# Redesigning a minibinder for a Flavobacteriaceae glucuronosyltransferase

The target is a putative N-acetylgalactosaminyl-diphosphoundecaprenol glucuronosyltransferase from Flavobacteriaceae.

Target sequence: MQTDDLWKPQKLEKQLKFMLAYNANVSFSSYDLMTENGKHLSKTVKALPKLSYKKFLKCNYIGNLTGMYNAKTLGKIYAPNLRKCQDWLLWLSAVKKSNKPAIGLKESLAIYRVRKNSISANKFNLLKYNYLVYRRGLGFSVLKSLYCLTLFLAEYFFVKSKQTVTSQKM

Starting binder: DEEKEKEEKMIKKIVKAVYKALKEHRKKRGSPSPYSASQVFIDGDLKKYKGPVKVTVEDDGEPVYVKVNLD

Folding the sequences together gives this model.
Amino acid sequence: MQTDDLWKPQKLEKQLKFMLAYNANVSFSSYDLMTENGKHLSKTVKALPKLSYKKFLKCNYIGNLTGMYNAKTLGKIYAPNLRKCQDWLLWLSAVKKSNKPAIGLKESLAIYRVRKNSISANKFNLLKYNYLVYRRGLGFSVLKSLYCLTLFLAEYFFVKSKQTVTSQKM
Amino acid sequence: DEEKEKEEKMIKKIVKAVYKALKEHRKKRGSPSPYSASQVFIDGDLKKYKGPVKVTVEDDGEPVYVKVNLD
């Protein structure tokens, strides 16, 4: 594989403080983007301040590299062994178990490495894996899964795409 | 205030223990950076500032288990 995504040096400290201050069960943060070679793209994916389970079902709003949850409250969360879908399903399960929205920290605490063969780079893979999340990961019926997929498409192209903003170099 | 100071001491202890564990884990894998990881979960009563706290960090699909004893 490759040298992967990076935490910023103060991620743990800041996010732990954040979780305690907000009594959060699940938290996540904004994160910056870099190329496969490690060059910063001057773009940031902004975290939503609050992320309900219903909103989270529409699109994967939690960068896995930024996620943190309270296992004392929620217990250990296990994702289904469903290749390439496990991260979103894990965080969906955590937010559902929490009965509270996940809380987003506005500050960027991590840097995500954009890969050419990522799921989001191929439209067919986007559709395939999102359908599998609903159908097999969540156990929805075929009809419900297709309905959720249409909501995903609307959310992905008209809402989530606006969460990536140009950032100033640090 | 005294409670905020206890919280900060606890967080620093946890953070130090986790980075130490990640550094050792990455060293064994031939990756020297402690800052490349994914999700984190915490099992412990952080509001008591005492007792055992377990932190798990998933690093490239493999769990790194960290135990921190808060005195």

All structures and binding effects described here are computed, not measured.

## Design 1: p.Val15Asp

Built from the starting binder, our first reference, the p.Val15Asp variant is predicted to bind neither more strongly nor more weakly. Val15, in the binder's first helix, rests against target Leu12 and Glu13. Aspartate keeps only Glu13, a like charge. Binder Tyr19 also loses its contacts, while Ile14 gains one with target Leu16 that may compensate. The reference stays.

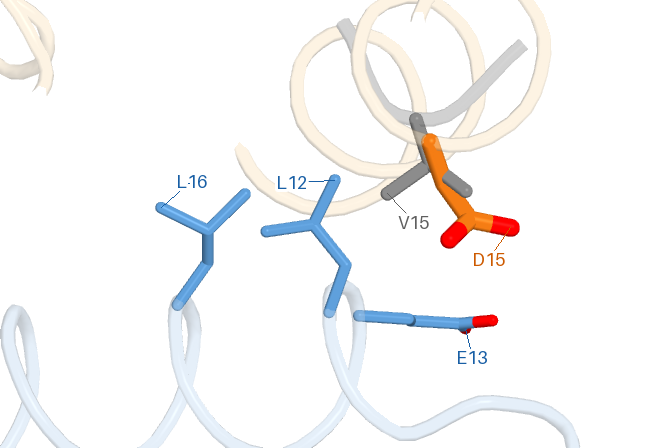
The p.Val15Asp change, with the old side chain gray, the new one orange, and target Leu12, Glu13 and Leu16 blue. Here and below, any dashes link polar atoms that lie close in one sampled model; the text follows the consensus of the predictions, so the two can differ.

## Design 2: p.Asp60Glu

Under p.Asp60Glu, predicted affinity holds steady. Binder Asp60 lies in a loop without lasting target contact. The longer glutamate approaches the similarly charged target Asp4, apparently at little cost, and is not kept.

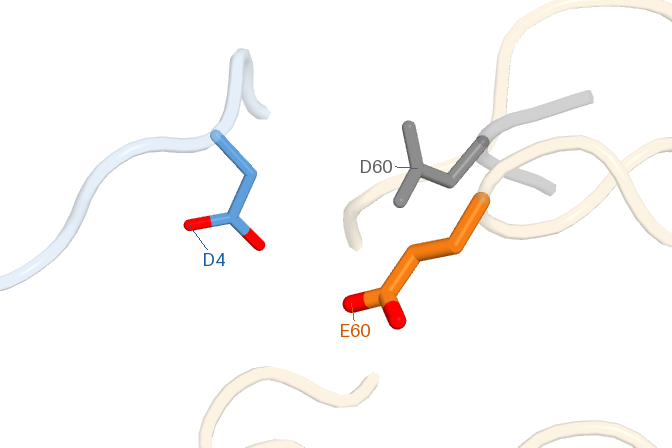
The p.Asp60Glu change beside target Asp4.

## Design 3: p.Gln39Phe

One would expect p.Gln39Phe to bind more weakly than the reference. The binder's loop glutamine hydrogen-bonds to target Asn64 and touches Trp91. Phenylalanine meets target Leu90 and Trp91 but cannot form that bond. The binder also shifts, losing the backbone bond from its Val40 to target Gly67. Extra nonpolar contact seems a poor trade, so Gln39 stays.

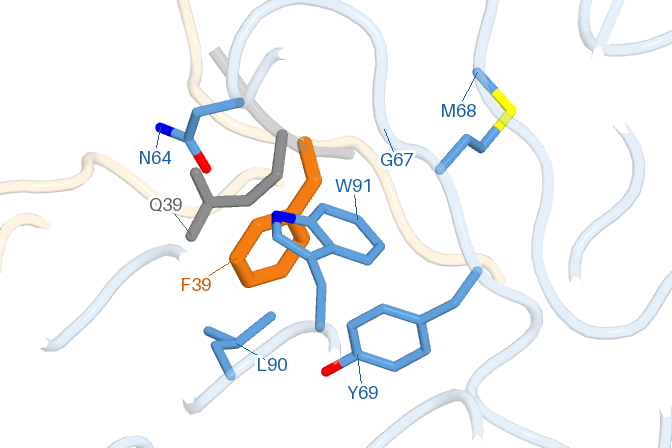
The p.Gln39Phe change among target Asn64, Gly67, Leu90 and Trp91.

## Design 4: p.Met10Phe and p.Ser38Arg

Adding p.Met10Phe and p.Ser38Arg to the reference gives a weaker predicted binder. In the binder's helix, Met10 grazes target Leu20, whereas phenylalanine finds no steady partner. In the loop, arginine replaces serine's faint contacts with a salt bridge to target Asp87. These contacts do not explain the loss, and both changes are dropped.

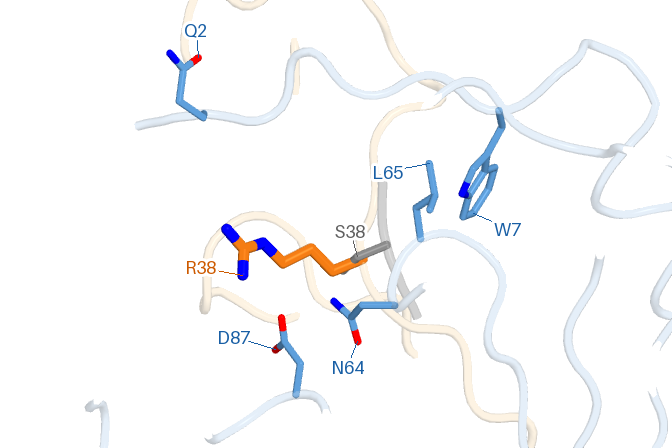
The p.Ser38Arg change with target Trp7, Asn64, Leu65 and Asp87.

## Design 5: p.Glu8Ala and p.Ser38Gly

Under p.Glu8Ala and p.Ser38Gly, computed affinity goes down. Binder Glu8, in the helix, brushes target Lys17, and binder Ser38 skims target Trp7, Asn64, Leu65 and Gly67. Neither replacement holds a contact. Lost charge attraction or a looser loop could be responsible, and the pair is discarded.

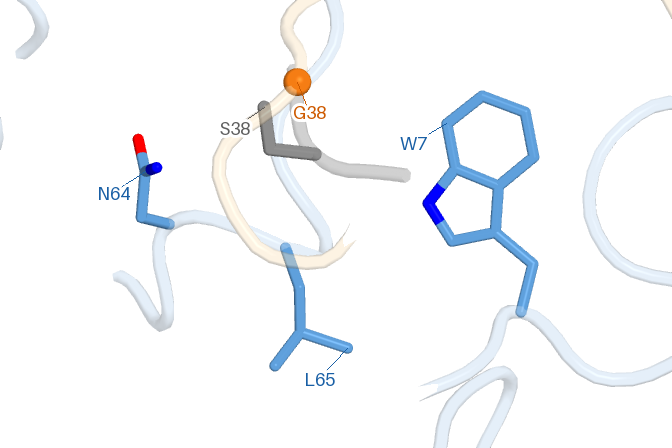
The p.Ser38Gly change near target Trp7, Asn64 and Leu65.

## Design 6: p.Ser31Asp and p.Ala37Gly

The variant with p.Ser31Asp and p.Ala37Gly is expected to bind more tightly than the reference. Binder loop position 31, previously without a steady partner, now puts a negative charge near target Asp4, hardly an obvious benefit. Binder Gly37 gives up alanine's packing against target Trp7 but retains the backbone hydrogen bond to it. Glycine may let the loop bend more comfortably, though this pair alone cannot assign credit. This design becomes the reference.

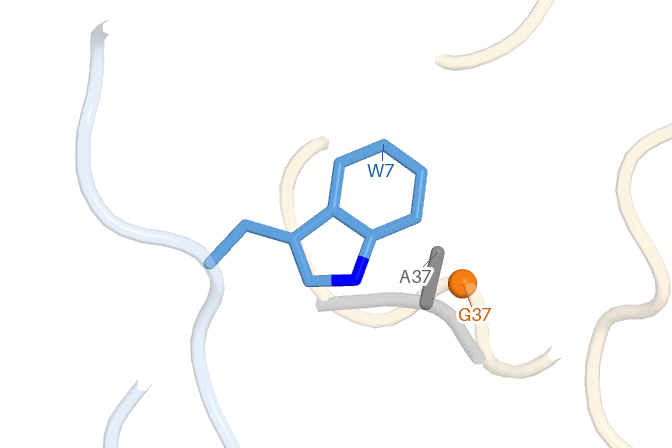
The p.Ala37Gly change beside target Trp7.

## Design 7: p.Gln39Tyr

Made from the new reference, p.Gln39Tyr is the weaker binder in the model. Binder Gln39 here hydrogen-bonds to target Asn64 and Asp87. Tyrosine lies against target Gly67, Leu90 and Trp91 but makes neither bond. As with phenylalanine, a ring appears less suited to this partly polar site than a flexible amide. Gln39 remains.

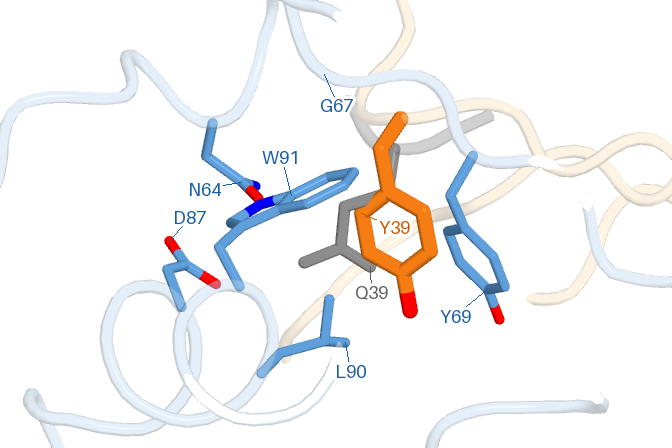
The p.Gln39Tyr change among target Asn64, Asp87, Leu90 and Trp91.

## Design 8: p.Val15Thr

Under p.Val15Thr, predicted affinity falls sharply. Threonine touches target Leu12 and Glu13 as valine does, but the binder's loop loses hydrogen bonds to target Trp7, Asn64 and Gly67. Polarity alone is an unlikely cause, since aspartate is tolerated in design 1; the disturbed loop may matter more. Valine stays.

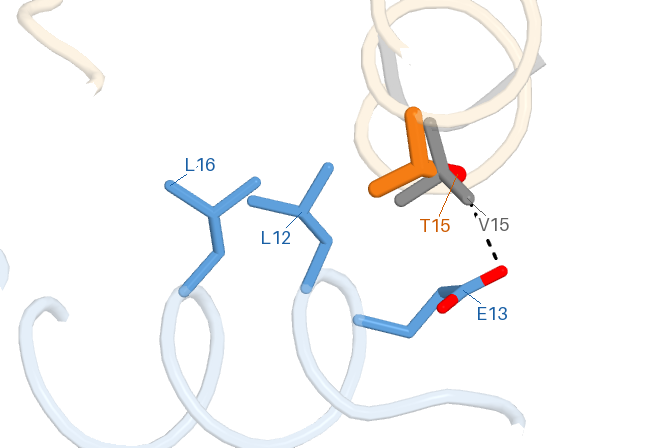
The p.Val15Thr change facing target Leu12, Glu13 and Leu16.

## Design 9: p.Gly37Ala

One would expect p.Gly37Ala to hold the target less tightly than the reference does. Alanine restores packing against target Trp7 and preserves the backbone bond, so the contacts leave the loss unexplained. Because binder Asp31 is still present, this reversal isolates a benefit of Gly37, which is retained.

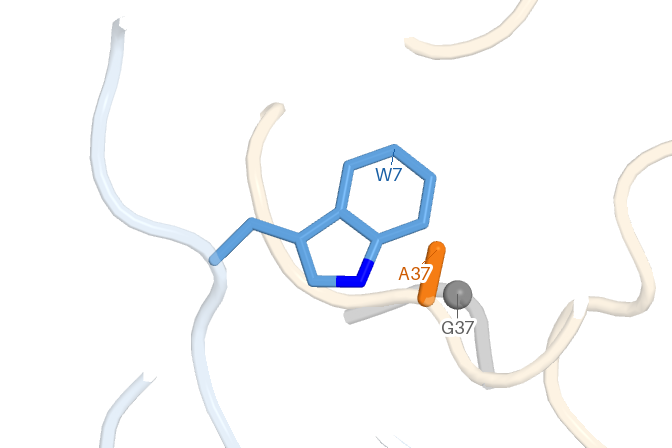
The p.Gly37Ala change next to target Trp7.

## Design 10: p.Tyr19Glu and p.Val40Phe

With p.Tyr19Glu and p.Val40Phe built in, the predicted binding is weaker. The binder's helical Tyr19 touches target Leu12 and hydrogen-bonds to the Pro9 backbone; glutamate does neither. In the loop, binder Phe40 keeps valine's packing with target Trp7, Leu12 and Met68 but loses backbone bonds to Gly67 and Tyr69. Either change could be responsible, and neither is carried forward.

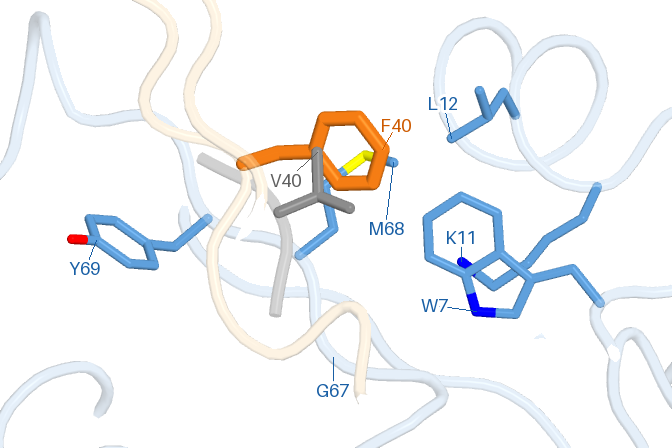
The p.Val40Phe change with target Trp7, Leu12, Gly67, Met68 and Tyr69.

## Design 11: p.Gly37Thr

Under p.Gly37Thr, modelled affinity drops steeply. Threonine loses glycine's backbone bond to target Trp7 and only grazes Leu65. Together with the alanine result, this suggests that the loop's shape tolerates a side chain poorly here, especially a branched one. Glycine stays.

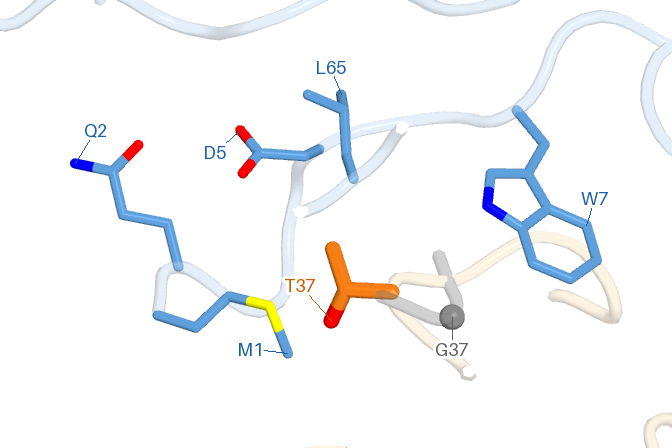
The p.Gly37Thr change near target Gln2, Asp5, Trp7 and Leu65.

## Design 12: p.Leu46Phe

Compared with the reference, p.Leu46Phe is expected to bind far more weakly. The binder's loop leucine sits against target Leu20, and phenylalanine reaches Leu16 as well. However, binder Gly37 and Val40 lose their bonds to target Trp7 and Gly67, respectively. The bulkier ring may unseat the binder, and it is dropped.

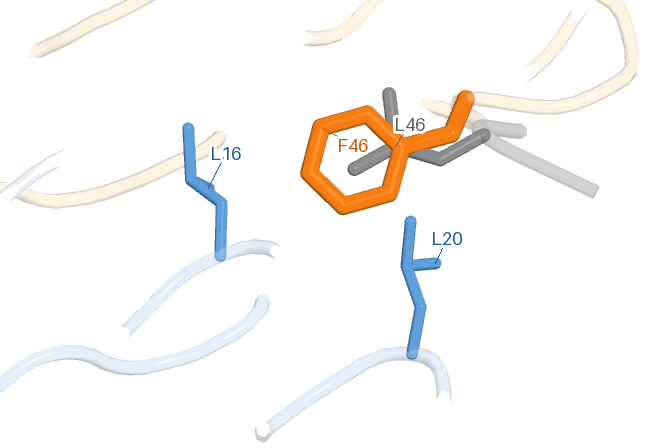
The p.Leu46Phe change beside target Leu16 and Leu20.

## Design 13: p.Phe41His

The p.Phe41His variant, built from the reference, is the stronger predicted binder. At this position in the binder's first strand, both rings contact target Tyr69, Ala71 and Lys76. The smaller, more polar histidine may better suit this mixed surface, and binder Ser36 also gains a hydrogen bond to target Asp4. This is the new reference.

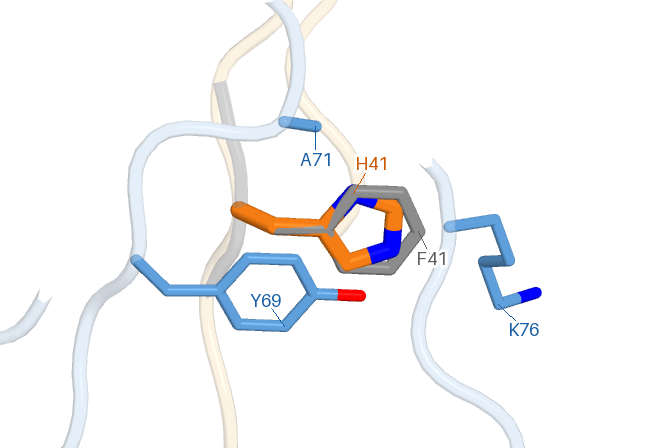
The p.Phe41His change with target Tyr69, Ala71 and Lys76.

## Design 14: p.Ser38Gly

Under p.Ser38Gly alone, computed affinity is essentially unchanged. Both residues lightly touch target Trp7, Asn64, Leu65 and Gly67. This points to p.Glu8Ala as the liability in design 5, but only tentatively: the reference differs, and binder Glu8 loses its salt bridge to target Lys17 here without evident cost. Ser38 remains.

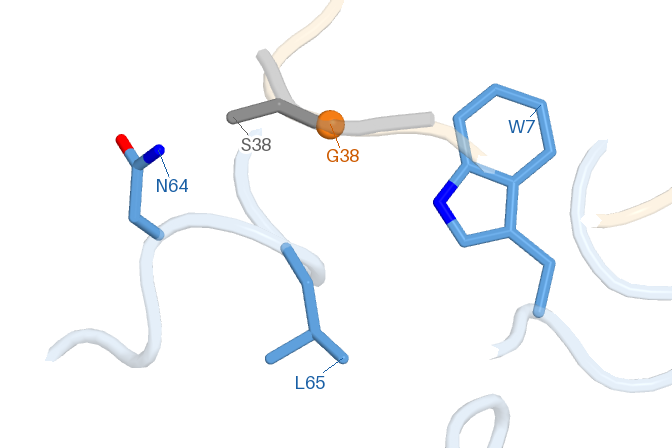
The p.Ser38Gly change alongside target Trp7, Asn64 and Leu65.

## Design 15: p.Val40Phe

One would expect p.Val40Phe on its own to bind more tightly than the reference. Valine contacts target Trp7 and Met68, whereas phenylalanine contacts Leu12 and Met68, keeping the backbone bond to Tyr69 but not Gly67. Binder His41 gains a hydrogen bond to target Tyr69, while binder Ser36 and Gln39 lose theirs to target Asp4 and Asn64.

Fuller occupation of this hydrophobic patch may outweigh the lost bonds. The result casts suspicion on p.Tyr19Glu in design 10, although that design also lacks His41. Phe40 joins the reference.

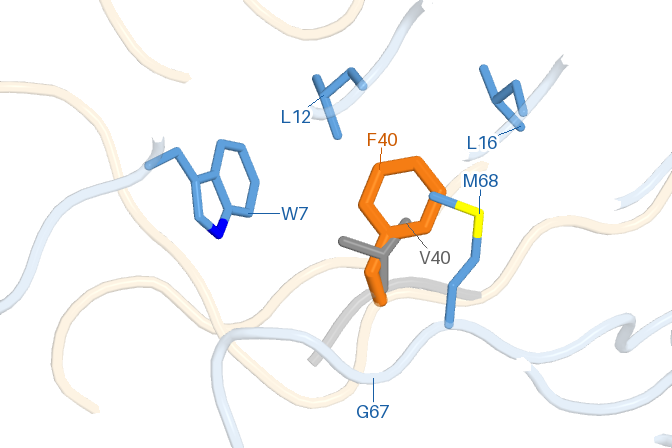
The p.Val40Phe change among target Trp7, Leu12, Leu16, Gly67 and Met68.

## Design 16: p.Val15Ile and p.Leu22Phe

Introducing p.Val15Ile and p.Leu22Phe gives a much weaker predicted binder. Isoleucine preserves valine's contacts with target Leu12 and Glu13, but phenylalanine loses leucine's contact with target Trp7. Added bulk on this face of the binder's helix may fit poorly, though neither change is isolated. Both are discarded.

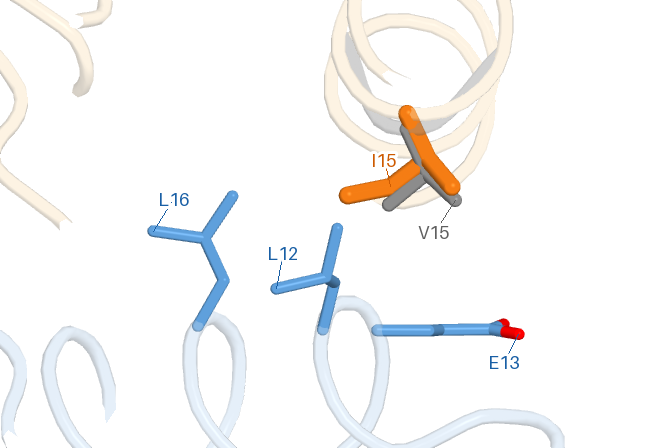
The p.Val15Ile change facing target Leu12, Glu13 and Leu16.

## The final design

Design 15 is the best overall. It carries p.Ser31Asp, p.Ala37Gly, p.Val40Phe and p.Phe41His, has a confidently modelled interface, and is predicted to bind far better than the start.

Final sequence: DEEKEKEEKMIKKIVKAVYKALKEHRKKRGDPSPYSGSQFHIDGDLKKYKGPVKVTVEDDGEPVYVKVNLD

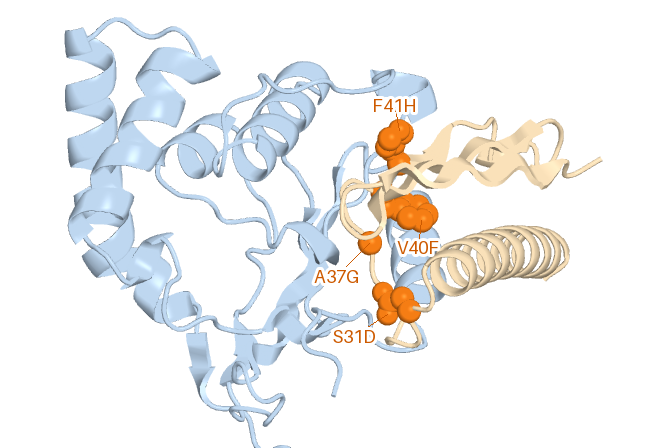
The final complex, with the target pale blue, the binder pale orange and side chains that differ from the start as orange spheres.

## What this target wants from a binder

The predictions favor a hydrophobic face, formed by binder Ile11, Val15, Val18, Tyr19 and Leu46, against the target helix spanning Leu12 to Leu20. Binder Leu22 and Val57 rest against target Trp7, which also hydrogen-bonds to the backbone of binder Tyr35 and Gly37. The backbone of binder positions 40 and 42 pairs with target Tyr69 and Ala71.

Among the binder side chains tried, the models prefer glycine at 37, glutamine at 39, a large hydrophobic phenylalanine at 40 and a polar histidine ring at 41. They disfavor alanine or threonine at 37, aromatic rings at 39, threonine at 15 and phenylalanine at 46. Paired changes also suggest caution in replacing Tyr19 or enlarging positions 15 and 22 together.